User: What surface of the target, a DUF5615 domain-containing protein from Bacteroidota, does this 74-residue minibinder cover?

Target: MRFLVDAQLPTLLATWIREKGYEVVHTDDLPNKDETEDQEIRVYADINNCIVISKDADFYNSYILRNSPKKLLLISTGNIKNRQLLDLFRKNFSELVKLFSFYSLIEMNNTEIIAHE

Starting binder: QPVDDLVIVLRFAKPGGANLIRIEQLTPDTFVVTLVQERYRPDGGVDSRVLDRRRIPRSELAAVLAEFRRRVRQ

The predicted pose of the binder on its target:
Amino acid sequence: MRFLVDAQLPTLLATWIREKGYEVVHTDDLPNKDETEDQEIRVYADINNCIVISKDADFYNSYILRNSPKKLLLISTGNIKNRQLLDLFRKNFSELVKLFSFYSLIEMNNTEIIAHE
Amino acid sequence: QPVDDLVIVLRFAKPGGANLIRIEQLTPDTFVVTLVQERYRPDGGVDSRVLDRRRIPRSELAAVLAEFRRRVRQ
């Protein structure tokens, strides 16, 4: 199971996921870094079987309208501190991994994990 | 253990709304499972109504989820 963390999320999240034993790429690791276009992110993720992790509703819209990215974790917490973001992942990541065996679109906000049928 | 409150929402899209099964773990052995109906308003808002809510032990979780899954497909 491989992840792609979008530029709007911190590189320390990608580091934390990697420490849990998962392959992960942050957008800053790509040649165009934070200027990487959303289409390039979706193509990279789908070719490499990555779950896209993003706060950007444009990825949700593309999932619905274009069937890309193939797997999406949408973060809908609003603006929170990096510590709060990491705390959500520490709490929920093992369950998120299990859910991605059955679902392709999952949303996580401050209180809930939402799996879309 | 700082937080045992895992909340999972299973969302089933419907014309003009969605049905939700909300699964909240209160303790390692106790869950609250809620069946919710959402209807989208023309102004972009969402009306929510609780159709059923049950406090159950872990041993009943699979059966209640199966029942609620059947109901959301109606």

Advisor: It covers the target's last strand and the neighboring helical surface. Binder V7, V9 and R11 make backbone hydrogen bonds with target I113, A115 and E117. Structures and effects here are computed, not measured, with each effect inferred from how a model rates the interface. Each trial modifies the working design, the highest-ranked sequence up to that point.

User: What does D5E+L10K+F12S do?

Advisor: Binder D5 has a backbone hydrogen bond with target K91, L10 grazes target Y103 and A115, and F12 rests against target E117. The variant scores far below the start, which remains the working design. It cannot be placed reliably. Losing hydrophobic strand residues may be responsible, but no replacement is isolated.

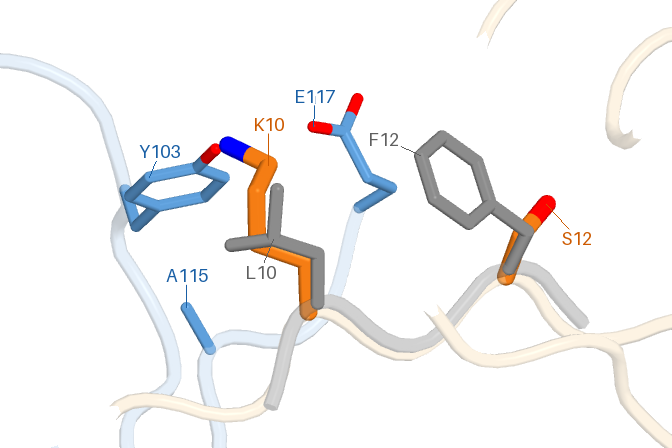
L10K and F12S laid onto the earlier pose near target Y103, A115 and E117, with old side chains gray, new ones orange and target residues blue. Each close-up shows one of several predicted models, with close polar atoms joined by dashes; the text counts only contacts that most of the models share.

User: And R69Q, in the binder's helix?

Advisor: R69 hydrogen-bonds to target Y103 and forms a salt bridge with target E117. Predicted affinity rises, and R69Q joins the working design. Q69 only brushes Y103, while binder R73 takes over the bridge, perhaps from a more suitable position.

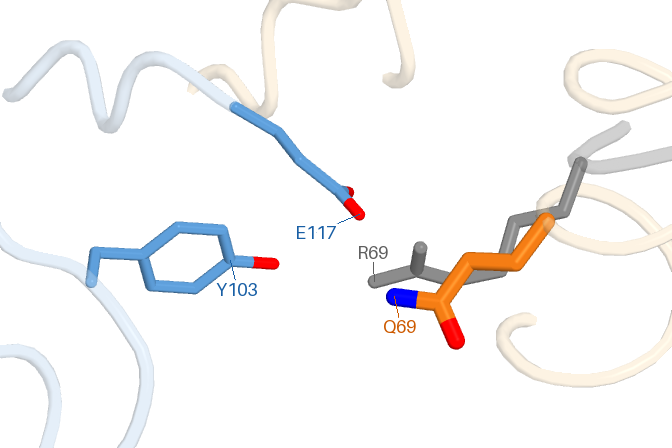
R69Q beside target Y103 and E117.

User: How does D5G+V72A fare?

Advisor: Loop residue D5 now forms a salt bridge with target K91; helical V72 has no lasting target contact. The pair is favored by the calculation and carried forward. G5 grazes target N92 and A72 stays off the interface, while binder L6 gains a backbone hydrogen bond with N92 and binder I8 meets target I113. Glycine's flexibility may let the loop settle, though V72A could contribute.

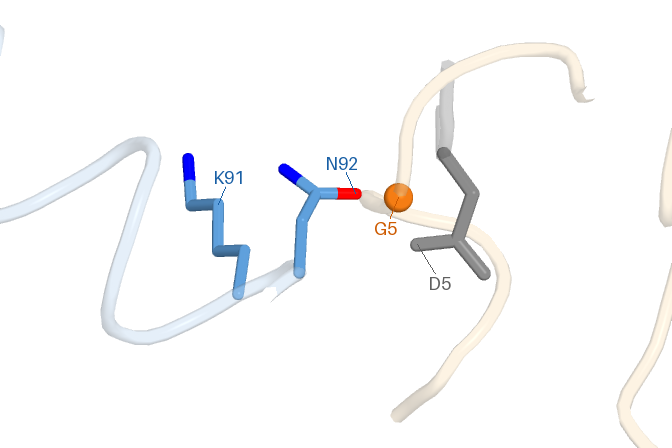
D5G with target K91 and N92.

User: What about I8V?

Advisor: I8, on the binder's first strand, lies against target E95 and I113. The variant is predicted to bind worse, so I8 stays. V8 touches target E95 and L99, and binder L6 loses its hold on target L88 and M108 and its bond with N92. The shorter side chain seems to shift the adjoining loop.

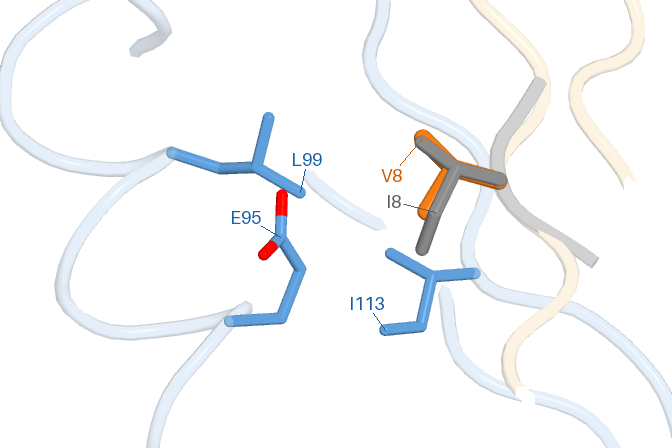
I8V among target E95, L99 and I113.

User: What happens with I8F+R73K?

Advisor: I8 contacts target E95 and I113, and R73 bridges to target E117. The calculation strongly disfavors the pair, and it is dropped. F8 reaches target L99, I113 and A115, but K73 makes no bridge and binder L6 loses its bond with target N92. Either the ring's bulk or lysine's shorter reach could be costly.

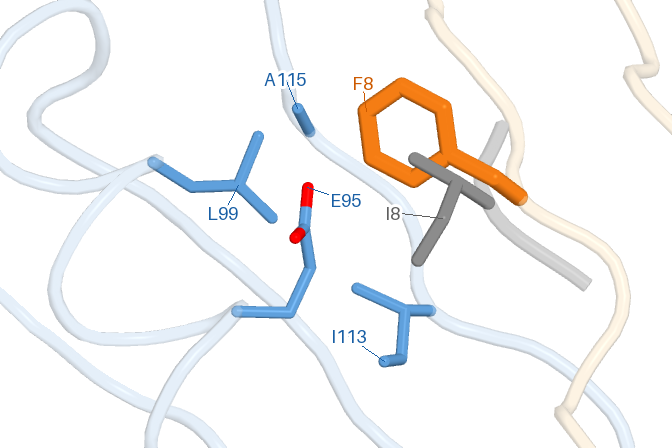
I8F with target E95, L99, I113 and A115.

User: And V9I?

Advisor: V9 sits against target E112 and I114 and pairs its backbone with target I113 and A115. Predicted affinity is essentially unchanged, and V9 stays. I9 keeps those contacts, although binder I8 leaves I113. Both side chains are beta-branched and probably suit the strand equally.

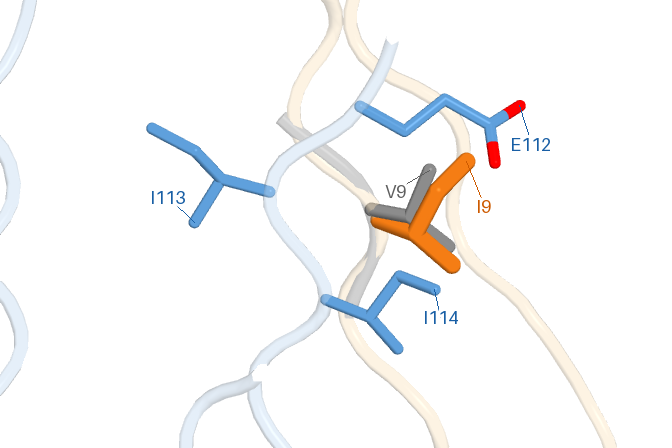
V9I beside target E112, I113 and I114.

User: What does Q69A do?

Advisor: Q69 lightly touches target Y103. Alanine scores below the working design and is set aside. It has no persistent target contact, and binder L6 shifts from target L88 and M108 toward E95, losing its N92 bond. Even a light touch on Y103 may help orient the binder.

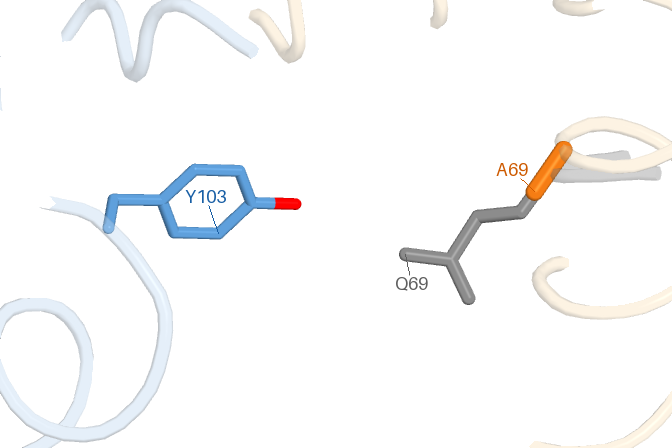
Q69A near target Y103.

User: How about V9I+A13P?

Advisor: V9 pairs with the target strand, and A13 skims target E117. The variant scores about level, leaving the working design as it is. Both new residues keep their predecessors' contacts. Binder I8 leaves target I113 and binder R22 loses its salt bridge with target E112, suggesting that neither contact is essential.

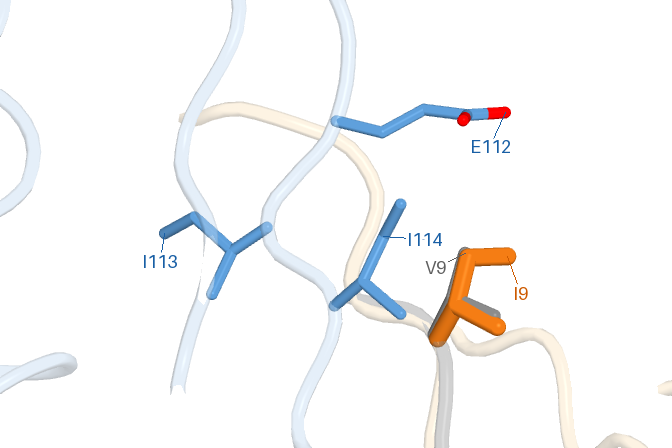
V9I with target E112, I113 and I114.

User: And D4E+V7I, in the loop?

Advisor: D4 leans on target K91, while V7 makes backbone hydrogen bonds with target T111 and I113. The pair is predicted to destabilize the complex and is not kept. E4 leaves K91, I7 trades the T111 bond for contact with target E112, and binder L6 loses its bond with target N92. The larger residues may unsettle the loop, though their shares cannot be separated.

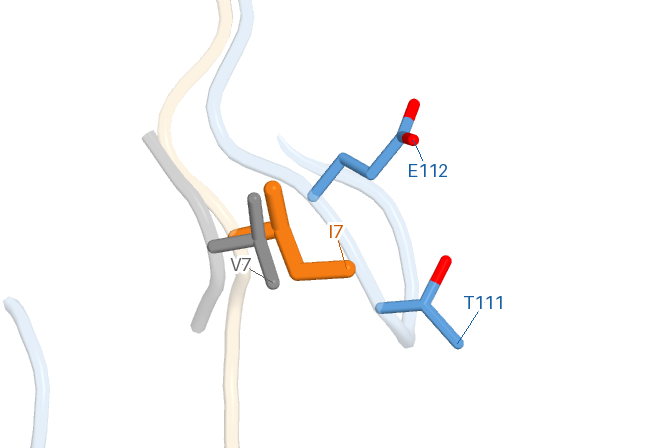
V7I near target T111 and E112.

User: What comes of L10F?

Advisor: Strand residue L10 rests on target Y103. Predicted affinity falls, so leucine stays. F10 additionally reaches target L99 and A115, but binder L6 loses target L88 and N92. The ring may gain local contact at the loop's expense.

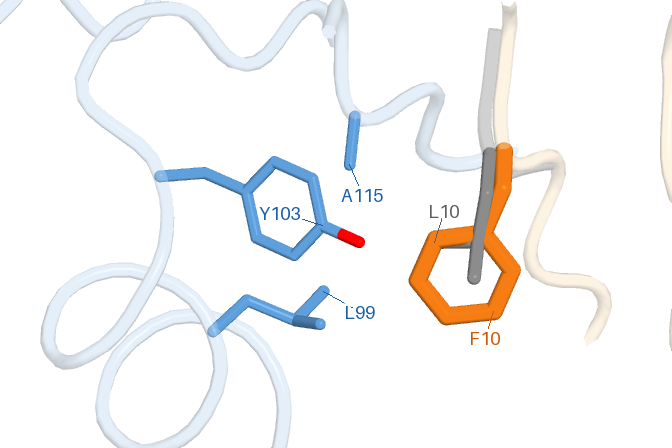
L10F among target L99, Y103 and A115.

User: What about V7P+P28D+T34A?

Advisor: V7 bonds to the backbone of target T111 and I113; P28, in a loop, and T34, on the third strand, have no regular target contact. This variant is predicted to bind better and becomes the working design. P7 keeps only the I113 bond, and D28 and A34 remain off the interface, so the contacts do not explain the gain. Proline may preorganize the loop, but any of the three could matter.

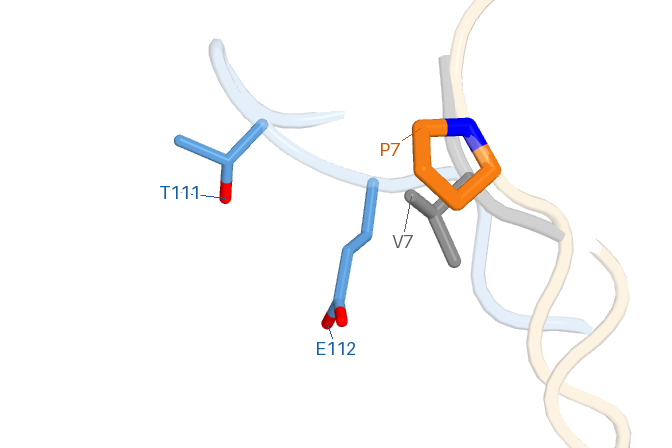
V7P beside target T111 and E112.

User: How does P7Q+F12Y compare?

Advisor: P7 bonds with target I113, and F12 lies against target E117. The pair scores below the working design and is left out. Q7 restores the backbone bond with target T111, and both Y12 and binder Q69 hydrogen-bond to target Y103. These added bonds may not repay the loss of rigidity or the cost of removing water from polar groups.

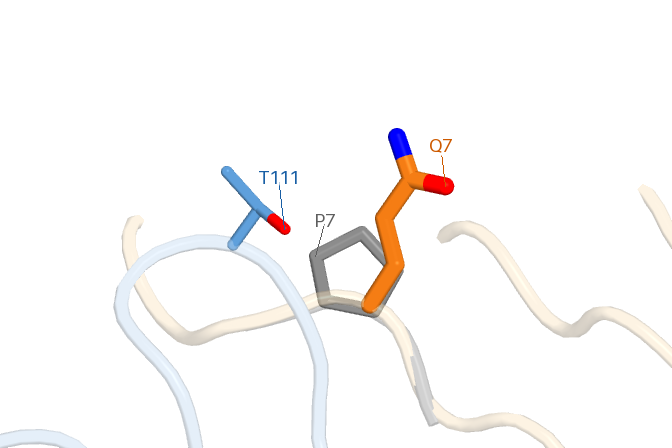
P7Q near target T111.

User: And P7V+I8N+V9I?

Advisor: P7 and V9 pair with the target strand, and I8 now contacts target E95 and L99. Predicted affinity falls steeply, and the working design stands. No dependable binding arrangement emerges. Since V7 appears in earlier working designs and V9I alone is neutral, suspicion falls on N8, a polar residue less suited to strands.

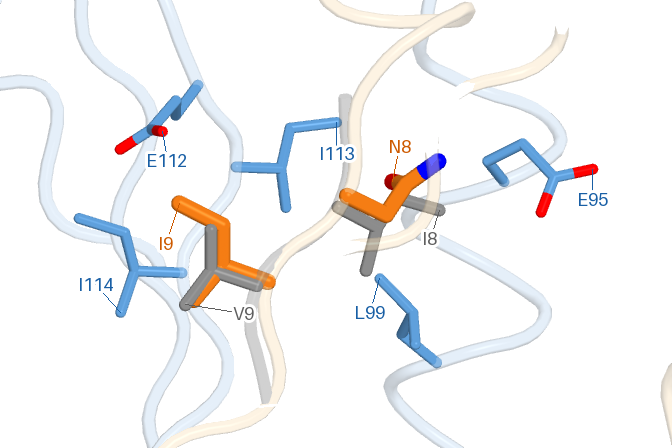
V9I and I8N laid onto the earlier pose, with target E95, L99, E112, I113 and I114.

User: What does V9I+Q69K do?

Advisor: V9 lies along target E112 and I114, and Q69 brushes target Y103. The calculation has no clear preference, so neither is adopted. Contacts at both positions persist. Unlike arginine, K69 does not bridge to target E117, which suggests that positive charge here is acceptable when E117 is left to binder R73.

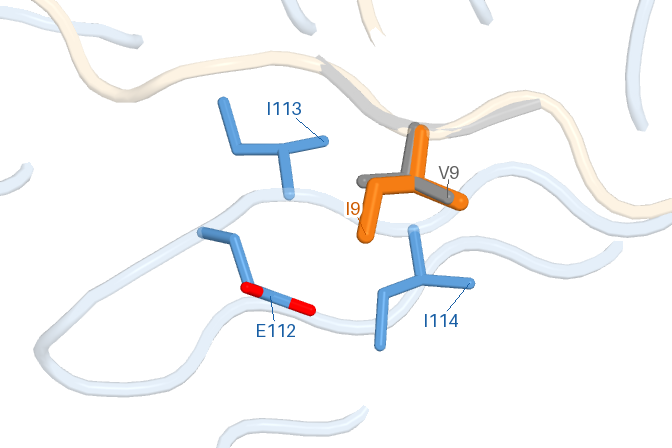
V9I against target E112, I113 and I114.

User: What happens with L6Y+P7W+F12R?

Advisor: L6 nestles among target N92, M108, T111, E112 and I113, P7 bonds with I113, and F12 touches target E117. The set is predicted to bind much worse and is discarded. Y6 spreads to target L88, K91, N109 and N110 but leaves M108, while W7 adds a backbone bond with T111. R12 forms a salt bridge with E117, and binder R73 loses its own. Bulky rings may distort the loop, or R12 may displace a more useful bridge.

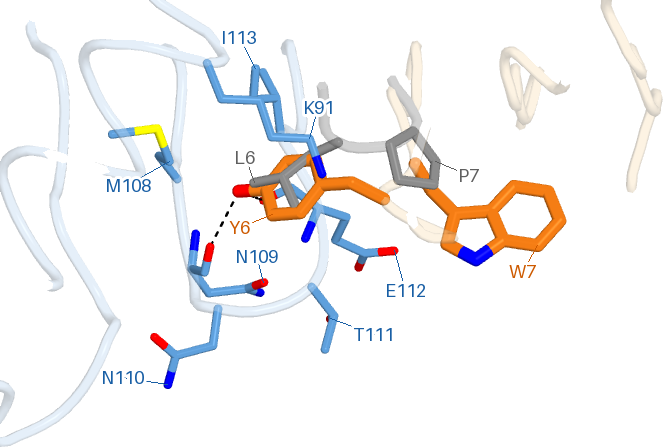
L6Y and P7W with target K91 and M108 through I113.

User: And L6A+I8P+R73L?

Advisor: L6 fills the site by target N92 and M108, I8 meets target E95 and L99, and R73 bridges to target E117. The variant scores far below the working design and is not retained. Its placement is too uncertain to assign contacts. Plausibly, alanine underfills the site, proline disrupts the strand and leucine removes the charge pairing.

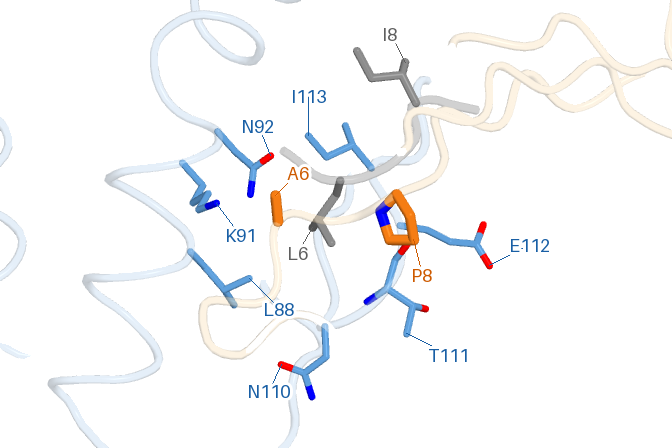
L6A and I8P laid onto the earlier pose, with target L88, K91, N92 and N110 through I113.

User: Which design ranks highest overall?

Advisor: The one carrying D5G+V7P+P28D+T34A+R69Q+V72A, which scores far above the start and has a confidently predicted interface.

Final binder: QPVDGLPIVLRFAKPGGANLIRIEQLTDDTFVVALVQERYRPDGGVDSRVLDRRRIPRSELAAVLAEFQRRARQ

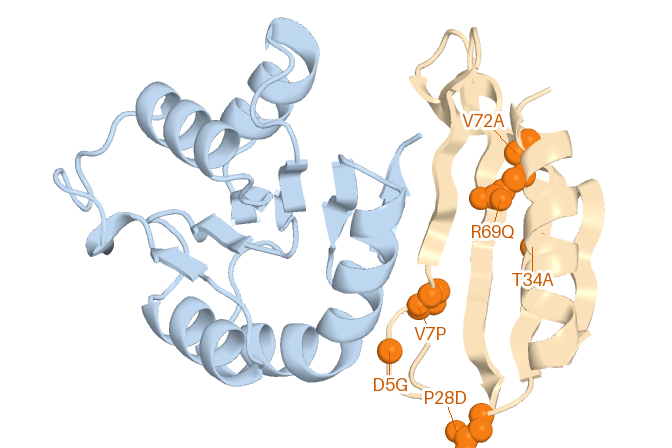
The final complex, with the target pale blue, the binder pale orange and side chains that differ from the start as orange spheres.

User: What does this target want from a binder?

Advisor: The predictions favor backbone pairing from binder positions 7, 9 and 11 to target I113, A115 and E117, surrounded by well-sized hydrophobic side chains. That means leucine at 6 by target M108, isoleucine at 8 by target E95 and L99, valine or isoleucine at 9, leucine at 10 by target Y103, and phenylalanine at 12. In the helix, they favor glutamine or lysine at 69, with arginine at 73 bridging to target E117. In the loop, they favor glycine at 5 and proline at 7. The evidence for positions 5, 6, 7, 12 and 73 comes only from combined replacements.

The predictions disfavor valine at 8, phenylalanine at 10, and alanine or arginine at 69. They strongly disfavor the combinations that put large aromatics at 6 and 7, asparagine, proline or phenylalanine at 8, or lysine at 10. Extra contacts alone do not ensure higher predicted affinity, especially when they pull binder L6 from its seat.